User: A loop tyrosine stands out among the glutamates at this site on a bacterial transporter. How does my 70-residue minibinder meet it?

Target: MADDIASDGNEDELEVTVNINTADAETLASVLDGVGLSRAHAIVTYREDHGLFYSAEELSAVRGVGITTVQKNVSKIVTE

Starting binder: SILPTFEYVVEVGERDPARGIELAEEAKARFARDPGLSLERKLSAARIAERIIDDLRETLAREASGGANQ

Here is the predicted structure of the unmutated complex.
């Protein structure tokens, strides 16, 4: 089941968010469009190696996660 | 937003890695001193720039040693 903490009631509650500093790879892959499990593991490895993400845009610093992919998902990403 | 700047840098770097590195360094420096950006965005910009630079330096190193890539 999706981690649906945003229940603002916009258009059938289609906007699910994910905390990129705490979510596991399976959750990241299920929420982020264009991010498969391999890239989701890279995100987790990055934050283990470099410390927590400062912002959603920083997801672009992860090898294999393209800038366009991050732009598509920015509204779904939280850091706290 | 810092991302459109880095999208352009990546586009240039695909065709001209040395120029892409120059642009990434310039963008990093410009964002670091931009009074309109929060500290978090400045730090994020630095990390994004360093990843792009590392990738482009790897590309230049491969081209210098053998040049077998497409």
């Amino acid at each position: 089941m999706a981690d649906d903490i945003a229940s603002d009631g916009n258009e059938d509650e289609l906007e699910v968010t994910v905390n990129i500093n705490t979510a596991d790879a399976e959750t990241l892959a299920s929420v982020l469009d264009g991010v498969g499990l391999s890239r989701a593991h890279a995100i987790v490895t990055y934050r283990e190696d470099h410390g927590l993400f400062y912002s959603a845009e920083e997801l672009s610093a992860v090898r294999g996660v393209g800038i366009t992919t991050v732009q598509k998902n920015v509204s779904k990403i939280v850091t706290e | 937003s810092i991302l459109p700047t880095f999208e352009y840098v990546v586009e240039v770097g695909e065709r001209d890695p040395a120029r892409g590195i120059e642009l990434a360094e310039e963008a990093k420096a410009r964002f670091a001193r931009d009074p309109g950006l929060s500290l978090e965005r400045k730090l994020s910009a630095a990390r994004i720039a360093e990843r792009i630079i590392d990738d482009l330096r790897e590309t230049l190193a491969r081209e210098a040693s053998g040049g077998a890539n497409q």

Advisor: The binder's third helix lies against that tyrosine, Y54, and runs past target E57 and E58 to R63. Its first helix sets L3 among target E57, I67, V70 and Q71. All structures here are computed, so every effect on binding is a prediction rather than a measurement.

User: Following E7K and E40S, how does the binder compare with the starting design?

Advisor: It is predicted to bind far better. Binder E7 only grazes target I67, T68 and Q71, whereas K7 rests against I67. S40 keeps the glutamate's contact with target Y54. Shedding two negative charges may suit this acidic target, though neither swap is tested alone. This variant becomes the parent sequence.

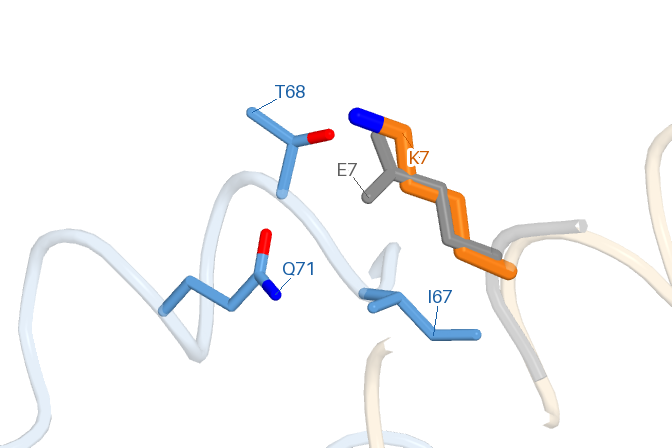
E7K beside target I67, T68 and Q71, with the old side chain gray, the new one orange and target residues blue. These views use one predicted model apiece and draw its polar contacts as dashes; a bond that most other predictions lack is treated as absent in the text.

User: Tell me whether L3Y with S44Y affects binding.

Advisor: It seems to: predicted binding weakens sharply, with no reliable bound arrangement. In the parent sequence, L3 nestles against target I67 and V70, and S44 hydrogen-bonds to target S55 and E58. Tyrosine may be too bulky for either spot.

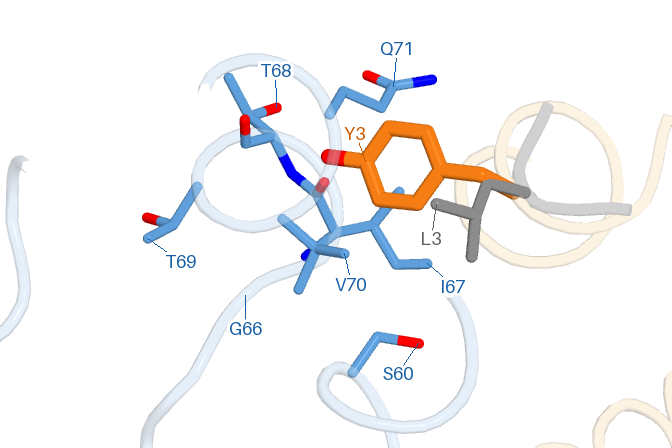
L3Y overlaid on the parent pose, near target I67, V70 and Q71.

User: If the parent sequence acquires L3R and V10R, which way does binding move?

Advisor: Steeply downward, most likely, as no dependable complex is predicted. Binder V10 only brushes target I67, so the likelier cause is putting a charge into L3's largely nonpolar niche.

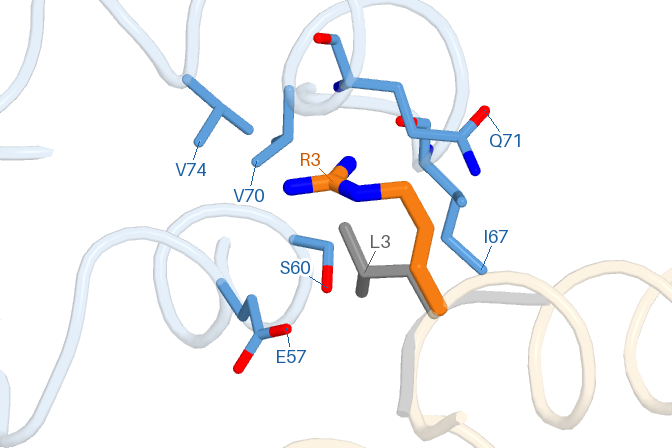
L3R overlaid on the parent pose, near target E57, I67 and V70.

User: Following V10E, R47S and E58Q, how does the binder compare?

Advisor: It is predicted to bind far worse. Binder R47 hydrogen-bonds to the target backbone at H50 and L52, lies against Y54 and forms a salt bridge with target E58. Serine reaches only that glutamate, which plausibly explains the loss. Binder E10 leans on target I67, while binder position 58 skims target R63 before and after.

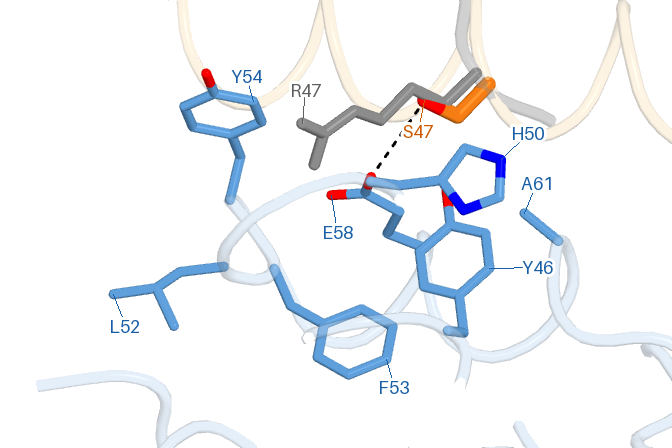
R47S with target H50, L52, Y54 and E58.

User: Tell me whether R41L with D55E affects binding.

Advisor: It seems to: predicted binding improves. Binder position 41 trades a salt bridge with target E57 for packing against it, and position 55 goes from a salt bridge with target R63 to a glancing contact. These contacts don't readily explain the gain. Both swaps join the parent sequence.

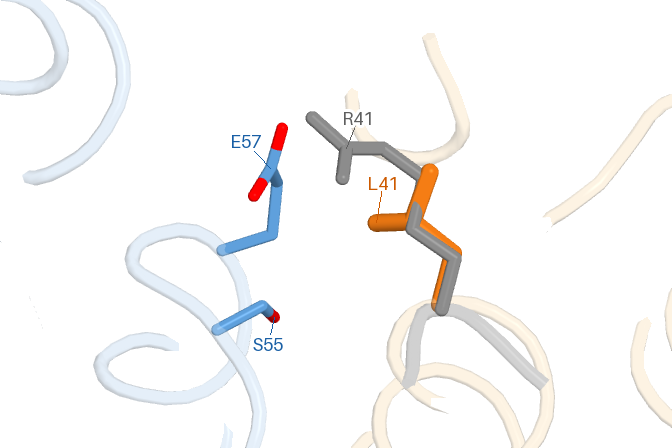
R41L beside target S55 and E57.

User: Suppose the binder acquires L3K and E58D. Where does binding go?

Advisor: Far downward, in the prediction, with no trustworthy placement on the target. Lysine puts a charge where L3 meets target I67 and V70, and the shorter aspartate may struggle to keep the binder's salt bridge to target R63.

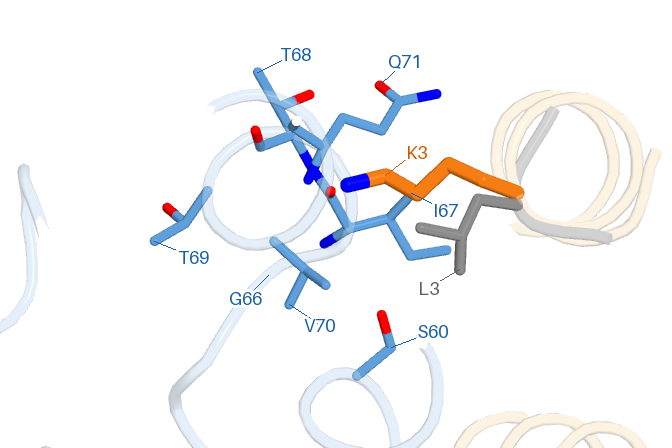
L3K overlaid on the parent pose, near target I67, V70 and Q71.

User: After L41R and R47E, how does the variant compare with the parent sequence?

Advisor: It is expected to bind far worse, and its docking is uncertain. Arginine at binder position 41 pairs with target E57 in earlier designs, so suspicion falls on R47E, which removes the donors to the target backbone and points an acid toward target E58.

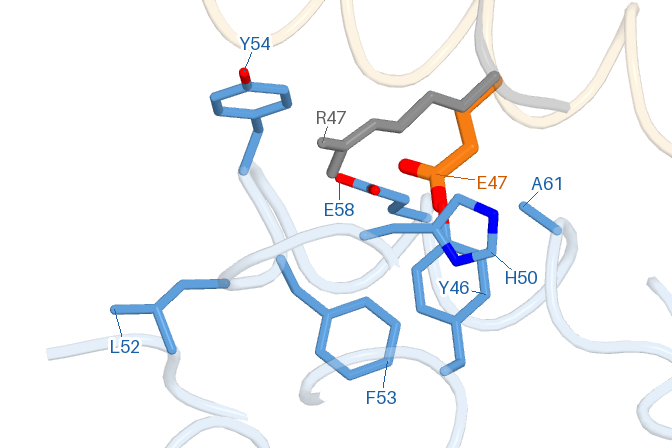
R47E overlaid on the parent pose, near target H50, L52, Y54 and E58.

User: Do L43R and E55F affect binding?

Advisor: They seem to: computed binding weakens greatly, and no convincing complex emerges. The swaps replace a leucine lying on target Y54 and an acid near target R63. Either could be responsible.

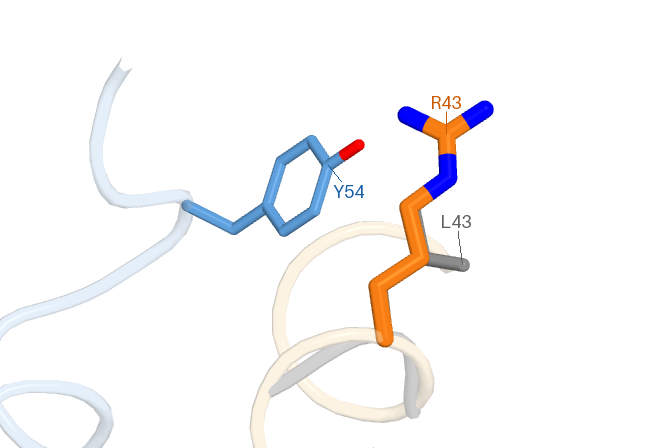
L43R overlaid on the parent pose, beside target Y54.

User: If the binder takes on L41M, S44I and E58R, which direction does binding move?

Advisor: Sharply downward, by prediction, leaving its position unresolved. Isoleucine lacks the hydroxyl that S44 offers target S55 and E58, and arginine would face target R63 with a like charge. Methionine's effect beside target E57 can't be separated from these.

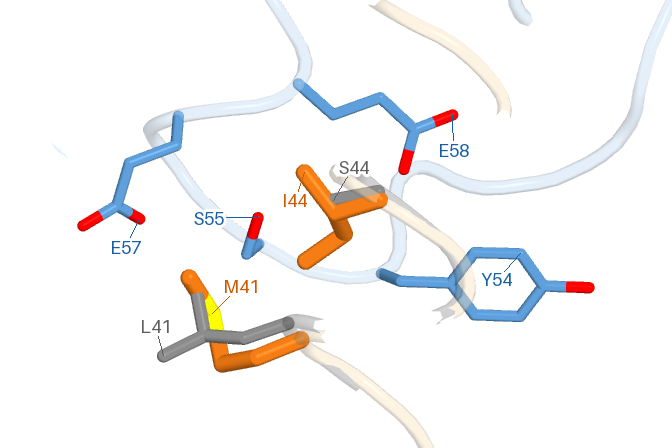
S44I and L41M overlaid on the parent pose, near target S55, E57 and E58.

User: Following K7I and E58F, how does the binder compare?

Advisor: It is predicted to bind comparably. I7 settles against target I67 and T68, which K7 only grazes in this parent sequence. Meanwhile, F58 gives up the salt bridge to target R63, and binder S44 loses its hydrogen bond to target E58. Gains and losses may cancel, and neither swap is kept.

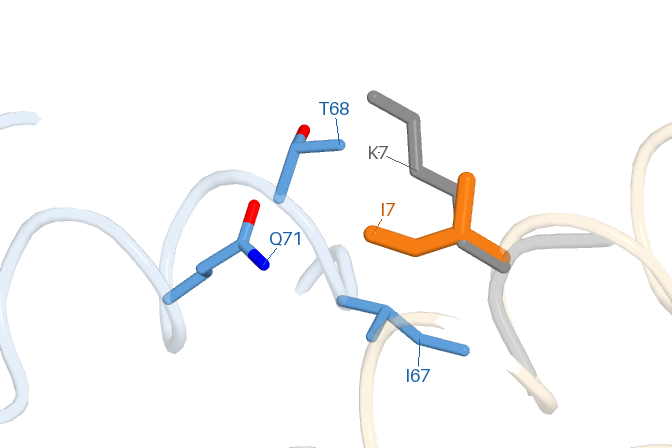
K7I beside target I67, T68 and Q71.

User: Tell me whether V10E with L43A affects binding.

Advisor: It doesn't appear to, as modelled. A43 still meets target Y54, while binder E10 and K7 both sit more firmly on target I67. The parent sequence stays unchanged, but the result suggests that V10E is not the main problem in the R47S variant.

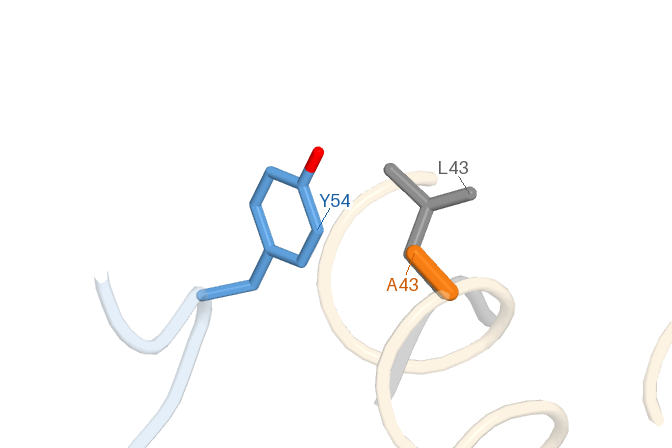
L43A beside target Y54.

User: Were the parent sequence to acquire S1R and F6M, where would binding go?

Advisor: A long way downward, the prediction says. Binder position 1 loses a faint contact with target E57, position 6 brushes target I67 either way, and binder K7 gains packing on I67. Such small changes don't account for the drop.

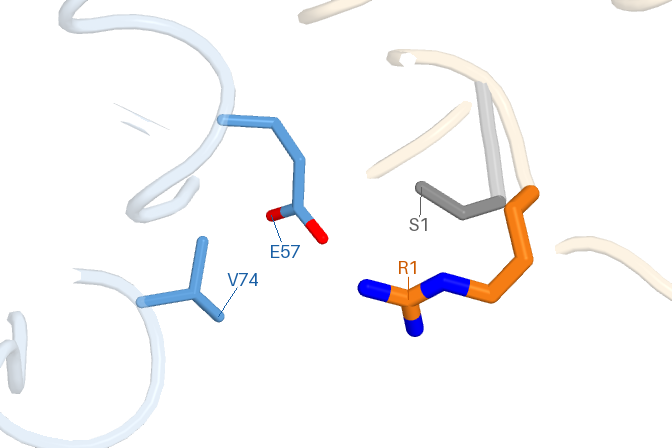
S1R with target E57 and V74.

User: With I2V, L3V and E58Y, how does the binder compare?

Advisor: It is predicted to bind far worse, without a well-defined bound position. The shorter valines may fall short of target E57 and the niche around V70. Tyrosine also forfeits the salt bridge to target R63, but the E58F variant tolerates that loss, which points toward the valines.

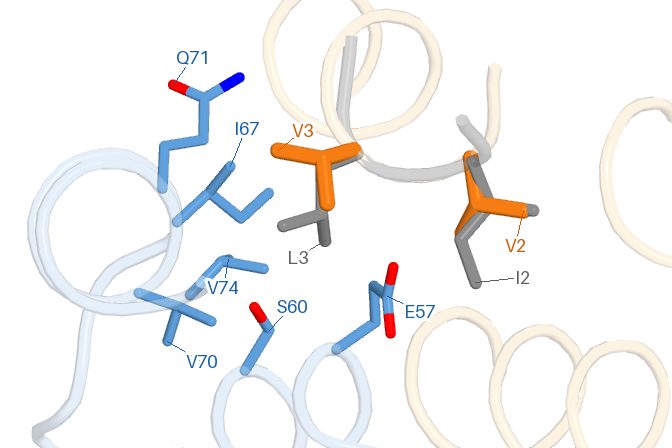
L3V and I2V overlaid on the parent pose, near target E57, I67 and V70.

User: Do I2L, F6V and L43F change binding?

Advisor: They seem to: modelled binding weakens greatly. Yet L2 still lies against target E57, F43 stays on target Y54, and V6 meets target I67 more fully than F6 does. The contacts leave this loss unexplained.

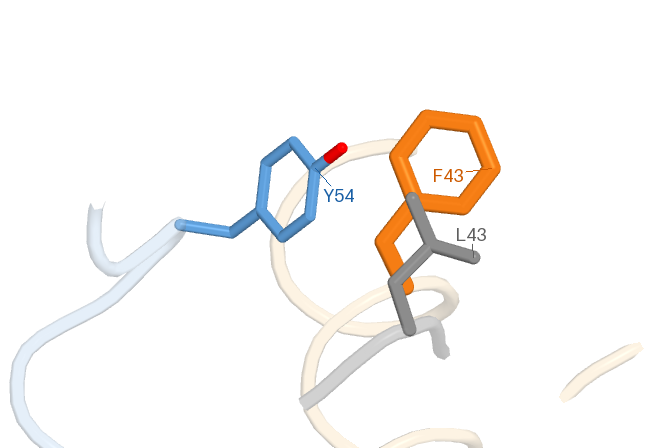
L43F beside target Y54.

User: If the binder acquires S40W and E55D, which way does binding move?

Advisor: Far downward, most likely, with no credible complex predicted. Tryptophan may crowd target Y54, where both serine and glutamate fit. Aspartate at binder position 55 pairs with target R63 in earlier designs, so it is the weaker suspect.

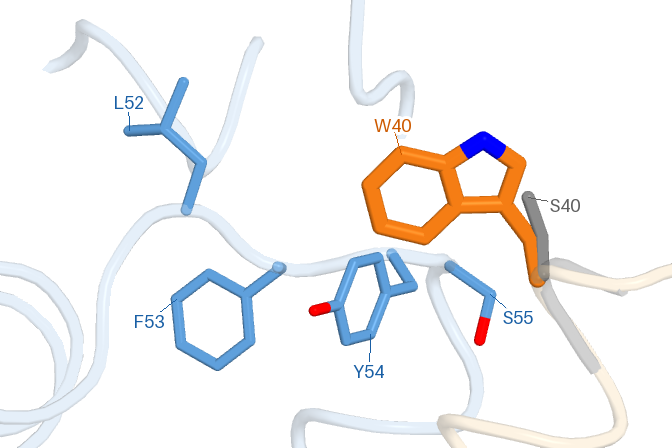
S40W overlaid on the parent pose, near target L52, Y54 and S55.

User: Following P4D, V10D and E63I, how does the binder compare with the parent sequence?

Advisor: It is predicted to bind better. Binder D4 hydrogen-bonds to target Q71, which proline only skims. Position 10 still just brushes target I67, and binder position 63 makes no lasting contact in either form. The new hydrogen bond is a plausible cause, though it isn't isolated. All three swaps are carried forward.

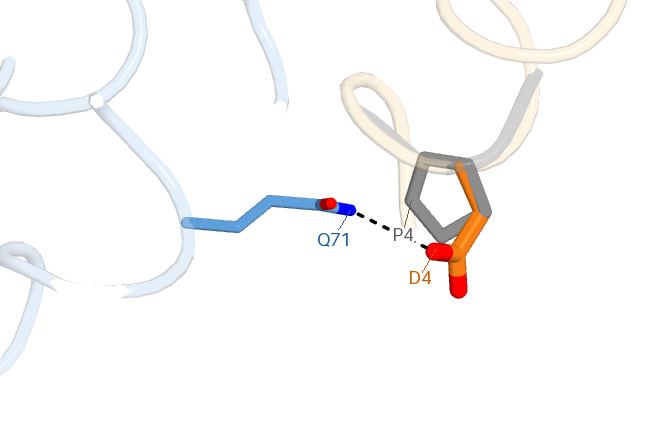
P4D beside target Q71.

User: Which design comes out best overall?

Advisor: That variant, which is predicted to bind far better than the start. It carries P4D, E7K, V10D, E40S, R41L, D55E and E63I.

Its sequence: SILDTFKYVDEVGERDPARGIELAEEAKARFARDPGLSLSLKLSAARIAERIIDELRETLARIASGGANQ

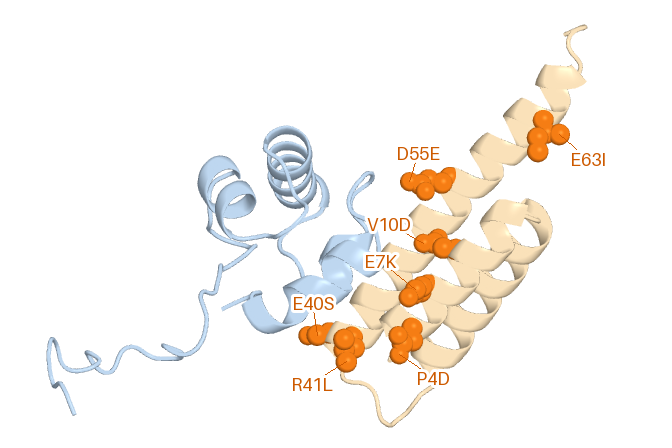
The whole final complex, with the target pale blue, the binder pale orange and side chains that differ from the start as orange spheres.

User: What does this target want from a binder?

Advisor: The predictions favor leucine at binder position 3, against target E57, I67, V70 and Q71. They also favor a small hydrogen-bonding serine at 44, facing target S55 and E58, and arginine at 47, long enough to engage target Y54, E58 and the backbone of H50 and L52. Every variant altering one of these fares far worse, although each carries other swaps too.

Around that core, the favored binder places I2 and L41 on target E57, D4 toward target Q71, and S40 and L43 on target Y54, with alanine apparently tolerated at 43. Its glutamates at 55 and 58 pair with target R63, though the one at 58 looks replaceable.

The predictions argue against charged, larger or shorter side chains at binder position 3, bulk at 40 and 44, and a short or acidic residue at 47. Arginine or phenylalanine at 43 and changes at 1, 2 and 6 also deserve caution, since they appear only in variants with much weaker predicted binding.